Scientist: The target is a bacterial glutaredoxin arsenate reductase: MTTTIKNILFICTGNSCRSIMAEAILARLGGGRYCAYSAGSHPAGVVNPNTLELLAAKGHDIAGFSSKSWDGFTNPGAVEMDLIITVCDNAAGEACPIWLGHPENAHWPFPDPAVFRGSADEIRAHYAQIYERIDARIQKFLDDVEDIEDAG

The starting minibinder is: QPPSSSEAERARFLRRMRRLADAIHEIAAAEGLSEEELSREEWERLWREHPELEREKEALLRAQKRLR

Here is the predicted structure of the unmutated complex.
């Protein structure tokens, strides 16, 4: 009853938008109970500036976010993940590597903000909308864990 | 009111990142894709064909680590 999920890895293709938002949100809402990570199957190598601008505007520290390959989480000595969450449809359909340990898997799909076209203000609003959807999903996860712990 | 030194530095960094991202977006959009849709091979080709963008990307990654 006391084994809890601690290390959570968010995956999307580019590791530039949705998985970065999820990492930031969990790091904030998890209250030190969780360690949040992110990676990509085909990493962009740079975090999207619309994502970084939004995260900075929401008060997140943006210096540490990076777009990186999920391969770094499969190497000997890598931190073992307890839960792997894919946040885009493309990553869910891709052949995942064999993870260290036996992490749980979940799929929380969100729309790709980078395909949205519009004015600068419309793009910022769309990124904020996706952020709020990810925030709500993470809050639900945390609430569900709390309900299980309270019942148990 | 003028932004603090940290805020000003962050704003300058984000403006440079936006210019880089706009260039990448235009290249990907010419193929009907977003940056979240590029394969590793397509990213490698993009950087190979646009070495000035790759140099700016690397400078920006170093600058990001120094943000306060």
């Amino acid at each position: 009853m006391t084994t809890t999920i601690k290390n959570i890895l968010f995956i999307c293709t580019g590791n530039s938008c949705r998985s970065i938002m999820a990492e930031a949100i969990l790091a904030r809402l998890g209250g030190g109970r969780y360690c949040a990570y992110s990676a990509g199957s085909h990493p962009a190598g740079v975090v999207n500036p619309n994502t970084l601008e939004l995260l900075a505007a929401k008060g997140h520290d943006i210096a540490g976010f990076s777009s990186k390959s999920w391969d770094g989480f499969t190497n000997p000595g890598a931190v073992e993940m307890d839960l792997i969450i894919t946040v885009c449809d493309n990553a869910a359909g891709e052949a995942c590597p064999i993870w260290l340990g036996h992490p749980e898997n979940a799929h929380w799909p969100f729309p790709d903000p980078a395909v949205f076209r519009g004015s600068a203000d419309e793009i910022r609003a769309h990124y904020a909308q996706i952020y709020e959807r990810i925030d709500a999903r993470i809050q639900k996860f945390l609430d569900d864990v709390e309900d299980i712990e309270d019942a148990g | 009111q003028p932004p603090s030194s940290s805020e000003a530095e962050r704003a300058r960094f984000l403006r440079r990142m936006r210019r880089l991202a706009d260039a990448i977006h235009e290249i990907a959009a010419a193929e009907g894709l977003s940056e979240e849709e590029l394969s590793r091979e397509e990213w490698e080709r993009l950087w190979r064909e646009h070495p000035e963008l790759e140099r700016e990307k690397e400078a920006l990654l170093r600058a990001q680590k120094r943000l306060r």

All structures and outcomes here are computed predictions and may not reflect real binding.

The first mutant changes the binder's alanine 29 to tyrosine, serine 34 to tryptophan and tryptophan 43 to glycine. Only Trp43, in helix 2, has a steady contact, with target Ala44. Does affinity improve?

Colleague: No, predicted affinity drops sharply, and no reliable pose emerges. Glycine may remove packing and loosen the helix, but the three effects can't be separated.

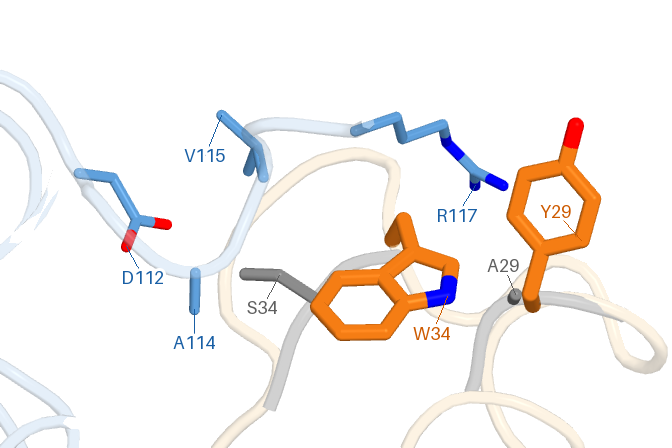
Serine 34 to tryptophan and alanine 29 to tyrosine, overlaid on the earlier pose, with old side chains gray, new ones orange and target Asp112, Ala114, Val115 and Arg117 blue. Here and below, any dashes link polar atoms that lie close in one sampled model; the text goes by what most predictions agree on, which may be fewer bonds.

Scientist: Would histidine 25 to leucine, glutamate 36 to aspartate and glutamine 64 to tyrosine be a gain or a loss? His25 grazes target Arg117, and Glu36 lies against target Asp112 and Ala114. Gln64, in helix 3, touches target Ala63 and hydrogen-bonds to the backbone of Ile62 and Phe65.

Colleague: A large predicted loss, with no trustworthy placement. Tyrosine probably can't reproduce the amide's hydrogen bonds, though the other substitutions may contribute.

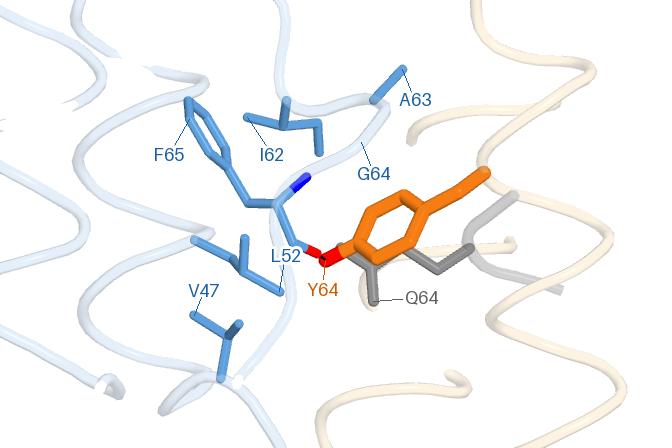
Glutamine 64 to tyrosine, near target Ile62, Ala63 and Phe65.

Scientist: Does tryptophan 43 to isoleucine alone, at the contact with target Ala44, reduce the hold?

Colleague: Yes, the modelled hold is much reduced. Ile43 hardly reaches Ala44, the pose shifts, and binder Met17 leaves target Val46. The large ring may brace this design.

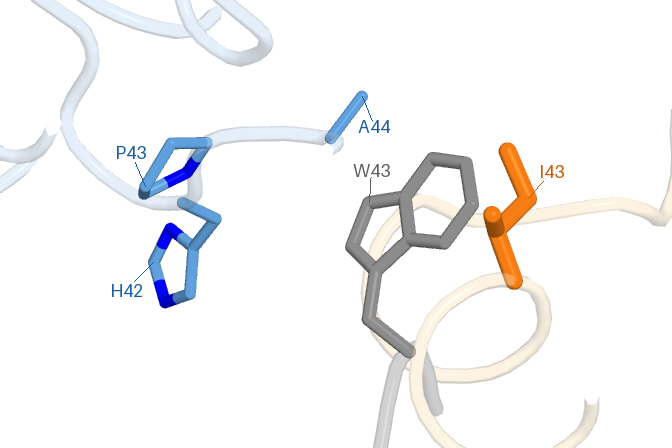
Tryptophan 43 to isoleucine, beside target His42, Pro43 and Ala44.

Scientist: In helix 1, Met17 rests on target Val46 and Pro49, while His25 grazes target Arg117. Does methionine 17 to leucine with histidine 25 to glutamate lose or gain affinity?

Colleague: It gains predicted affinity, so both carry forward. Leu17 keeps the same nonpolar contacts, and Glu25 forms a salt bridge with Arg117. Either the less flexible leucine or the charge pairing could be responsible.

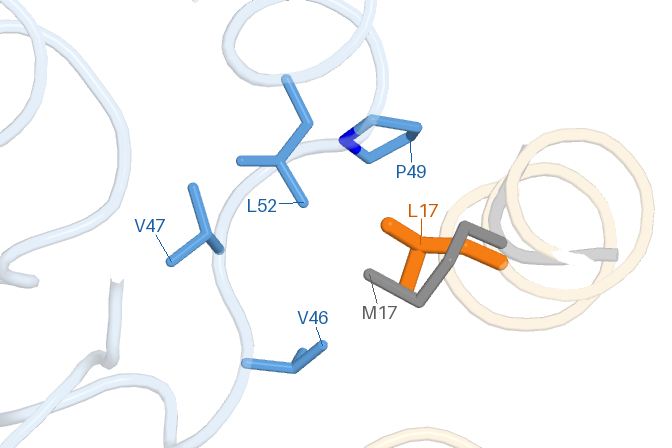
Methionine 17 to leucine, near target Val46 and Pro49.

Scientist: Leu67, in the binder's tail, sits on target Ile62. Does leucine 67 to tryptophan improve on the best design so far?

Colleague: No, computed affinity falls steeply. Trp67 touches both Ile62 and Ala63 of the target, so the contacts don't explain the drop.

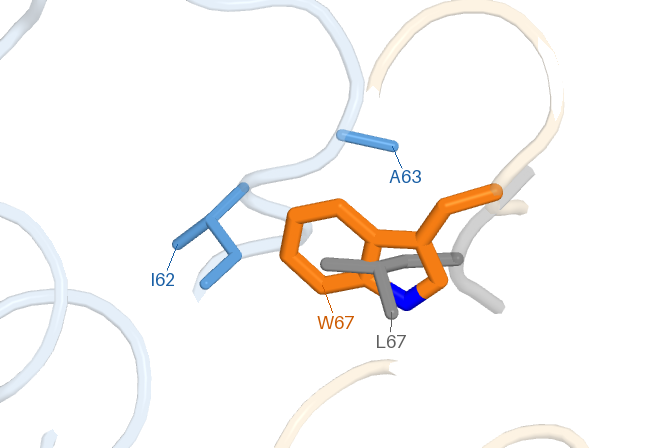
Leucine 67 to tryptophan, beside target Ile62 and Ala63.

Scientist: Trp43 meets target Ala44, and the binder's terminal Arg68 pairs with target Asp61. Is tryptophan 43 to leucine with arginine 68 to lysine a gain or a loss?

Colleague: A predicted loss. Leu43 only brushes target Pro43 and Ala44, and Lys68 loses the salt bridge. Shorter reach at either position may matter.

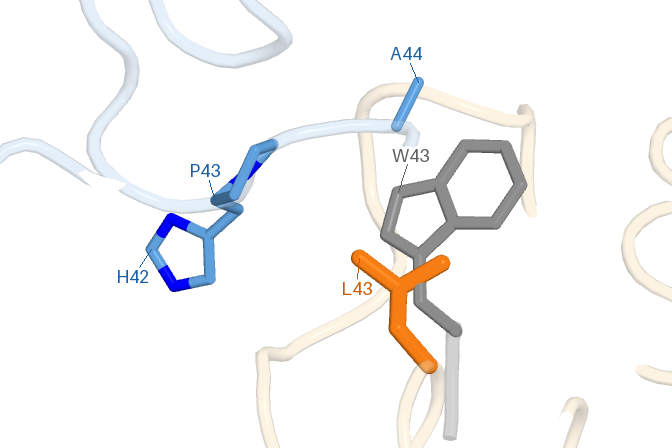
Tryptophan 43 to leucine, near target Pro43 and Ala44.

Scientist: Glu35, in helix 2, skims target Asn48, and Gln64 bonds to the target's backbone. Does glutamate 35 to tyrosine with glutamine 64 to methionine weaken the hold?

Colleague: Yes, the expected hold is far weaker, and the pose is uncertain. Methionine has about glutamine's length but lacks its amide, a plausible cause, though Tyr35 could share the blame.

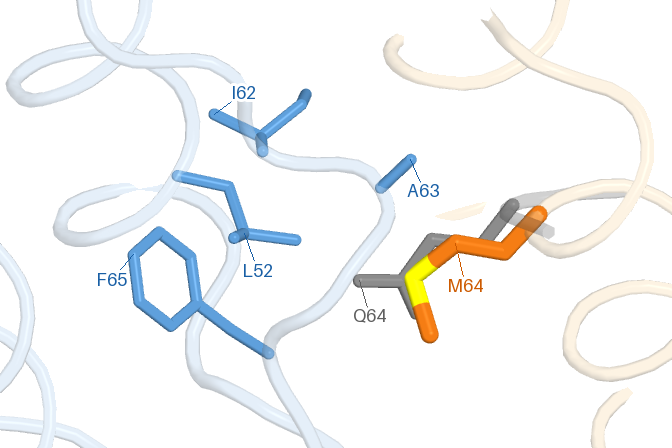
Glutamine 64 to methionine, near target Ile62, Ala63 and Phe65.

Scientist: Binder Arg18 touches target Pro49, hydrogen-bonds to Asn50 and pairs with Glu53. Binder Arg40 touches target His42 and bonds to Ser41, Ser69 and Asp71. Does arginine 18 to methionine with arginine 40 to lysine lose or gain affinity?

Colleague: It loses heavily in the prediction. Met18 lies against Pro49 and Asn50, while Lys40 scarcely meets His42. Losing both salt bridges and the hydrogen bonds is the likely cost.

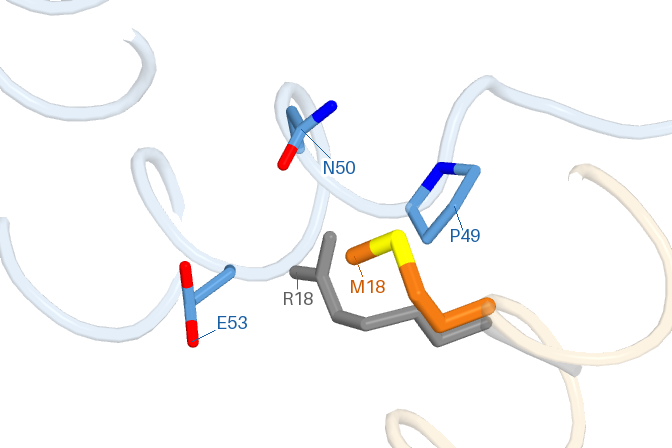
Arginine 18 to methionine, beside target Pro49, Asn50 and Glu53.

Scientist: Ala21, in helix 1, touches target Pro49. Does alanine 21 to tryptophan improve affinity?

Colleague: Yes, predicted affinity improves, and this substitution is kept. Trp21 spreads over target Ala44, Val46, Asn48 and Pro49, probably burying loop surface that a methyl group can't reach.

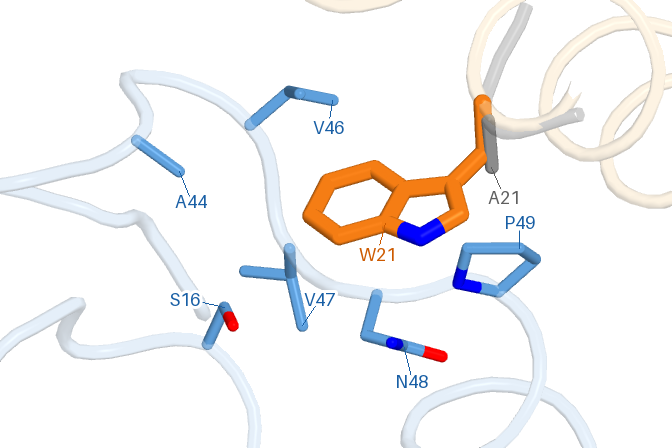
Alanine 21 to tryptophan, near target Ala44, Val46, Asn48 and Pro49.

Scientist: Binder Glu36 sits near the similarly charged target Asp112, and Gln64 retains its backbone bonds. Would glutamate 36 to glutamine with glutamine 64 to phenylalanine be a gain or a loss?

Colleague: A large computed loss. Gln36 makes only glancing contacts, Phe64 leans on target Ile62, Ala63 and Phe65 without hydrogen bonds, and binder Phe13 leaves target Leu52. Those losses may outweigh any relief of repulsion.

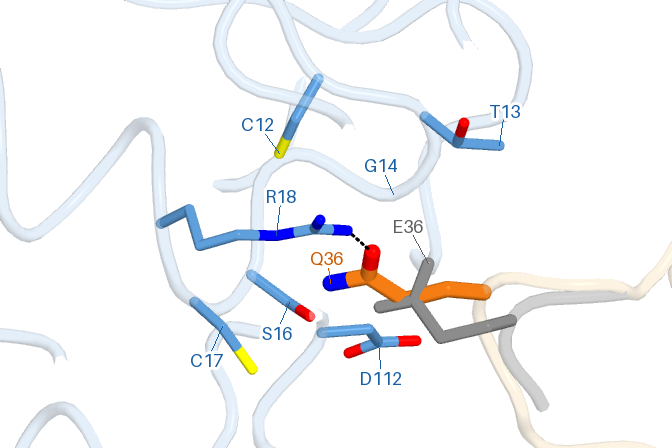
Glutamate 36 to glutamine, near target Thr13, Ser16, Cys17 and Asp112.

Scientist: Do arginine 18 to valine, glutamate 35 to asparagine and lysine 65 to glutamate reduce the hold? Arg18 bonds to target Asn50 and Glu53, while Glu35 and Lys65 graze target Ala114 and Ala63, respectively.

Colleague: Yes, the modelled hold is reduced. Val18 keeps only target Pro49, Asn35 has no steady partner, and Glu65 still grazes Ala63. Arg18's missing polar bonds are again a likely factor.

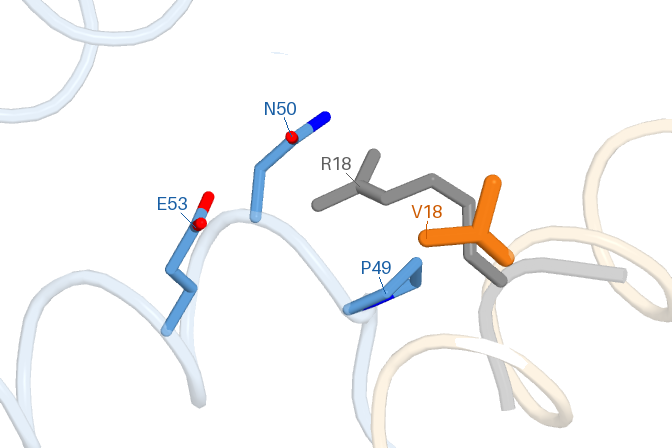
Arginine 18 to valine, beside target Pro49, Asn50 and Glu53.

Scientist: Take phenylalanine 13 to leucine, arginine 40 to histidine and tryptophan 43 to tyrosine. Phe13 rests on target Leu52, Arg40 bonds to target Ser41, Ser69 and Asp71, and Trp43 meets target Ala44. Does this mutant lose or gain affinity?

Colleague: It loses predicted affinity. Tyr43 stays on Ala44, but Leu13 and His40 have no steady contacts, perhaps because both are too short.

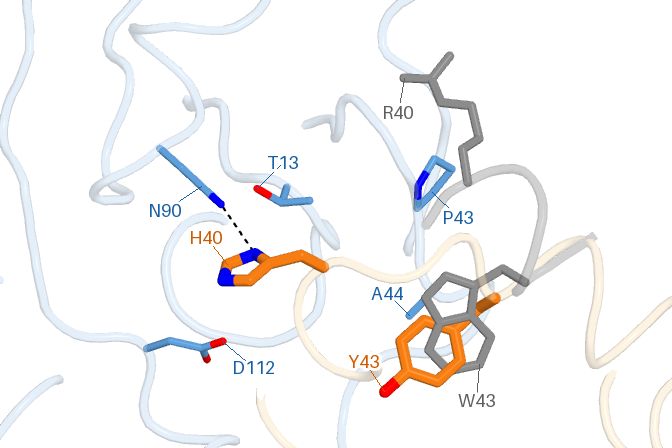
Arginine 40 to histidine and tryptophan 43 to tyrosine, with the old binder overlaid on the new pose, near target Pro43, Ala44 and Asn90.

Scientist: In helix 2, Leu38 brushes target His42 and Leu46 has no steady partner. Does leucine 38 to methionine with leucine 46 to methionine improve affinity?

Colleague: No, computed affinity is about steady, so neither is kept. Their contacts are unchanged, suggesting that these peripheral positions tolerate similar nonpolar residues.

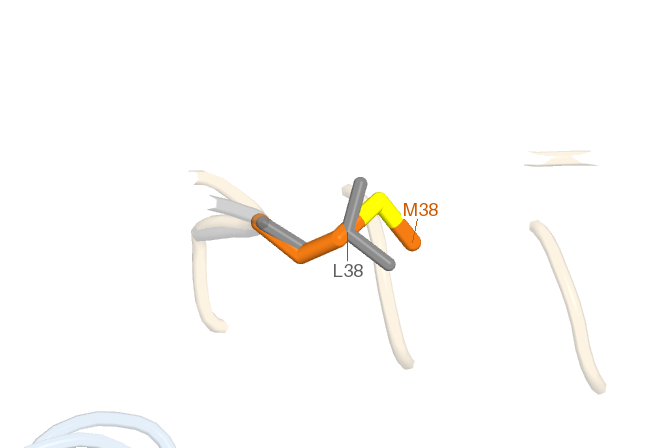
Leucine 38 to methionine, with no target residue close enough to draw.

Scientist: Lys65, in helix 3, just reaches target Ala63. Is lysine 65 to arginine a gain or a loss?

Colleague: Neither one, by prediction, and it isn't adopted. Arg65 keeps the charge and the faint contact, which probably explains the similar result.

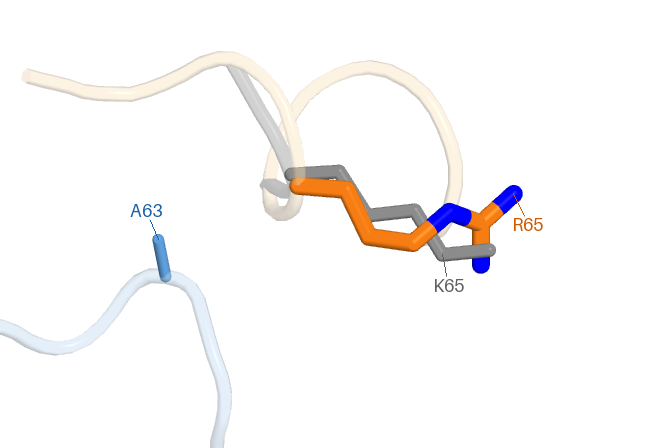
Lysine 65 to arginine, beside target Ala63.

Scientist: Do serine 6 to alanine, tryptophan 43 to isoleucine and lysine 65 to arginine together reduce the hold? Ser6, in helix 1, has no steady contact, Trp43 meets target Ala44, and Lys65 grazes target Ala63.

Colleague: No, the predicted hold becomes firmer, and all three carry forward. Ala6 has no steady partner and Arg65 still grazes Ala63, but Ile43 now sits against Ala44. Binder Phe13 gains target Ile62, binder Glu35 gains target Val115, and binder Trp47 bonds to Ala44's backbone, although Trp21 leaves Ala44. Isoleucine fares badly in the starting design, so Leu17, Trp21 or Glu25 may help accommodate it. Alanine may also stabilize the helix, and no single substitution can take the credit.

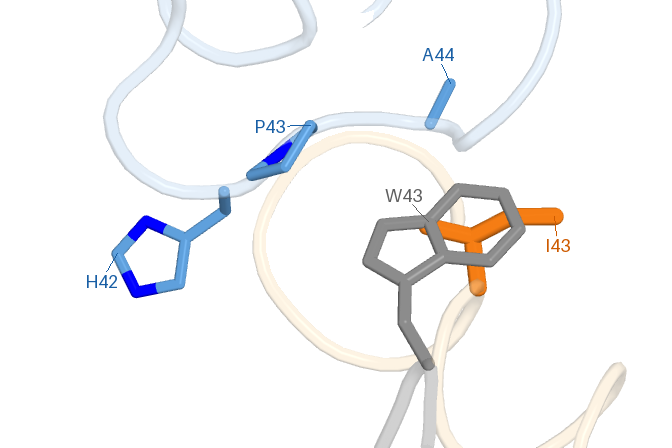
Tryptophan 43 to isoleucine, near target His42, Pro43 and Ala44.

Scientist: Binder Leu17 rests on target Pro49. Does leucine 17 to aspartate lose or gain affinity against the best design so far?

Colleague: It loses a great deal of predicted affinity, leaving no dependable pose. Burying a charge against this nonpolar patch is probably costly.

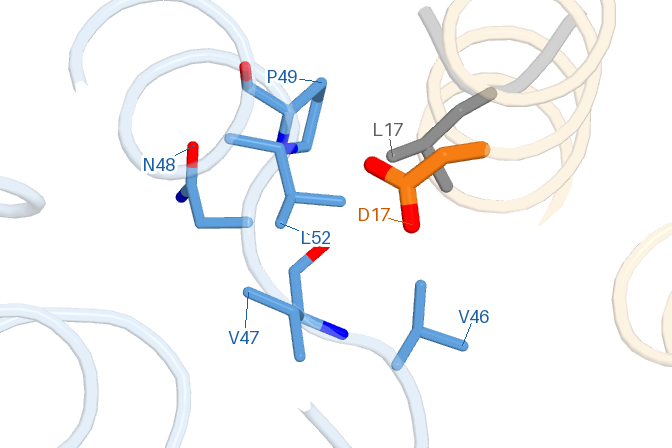
Leucine 17 to aspartate, near target Val46, Pro49 and Leu52.

Scientist: Which design is best overall?

Colleague: The one with Ala6, Leu17, Trp21, Glu25, Ile43 and Arg65, which has a confidently modelled interface and is predicted to bind far better than the start: QPPSSAEAERARFLRRLRRLWDAIEEIAAAEGLSEEELSREEIERLWREHPELEREKEALLRAQRRLR

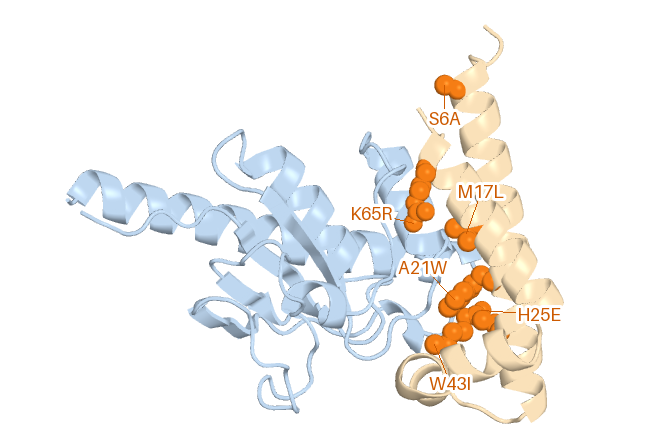
The final complex, with the target pale blue, the binder pale orange and side chains that differ from the start as orange spheres.

Scientist: What does this target want from a binder?

Colleague: The predictions favor a nonpolar face on helix 1, with Phe13, Leu14, Leu17 and a large Trp21 covering target Val46, Pro49 and Leu52. Around it, they favor polar anchors, though the evidence comes from combined substitutions: Arg18 for target Asn50 and Glu53, Gln64's amide for the target backbone at Ile62 and Phe65, and Arg40 for a target carboxylate, initially Asp71 and finally Glu94. Binder position 43 seems to need a nonpolar side chain that reaches target Ala44, with the best size depending on the rest of the design.

The predictions argue against aspartate at binder position 17, tryptophan at 67, and replacements that strip the polar bonds from 18, 40 or 64.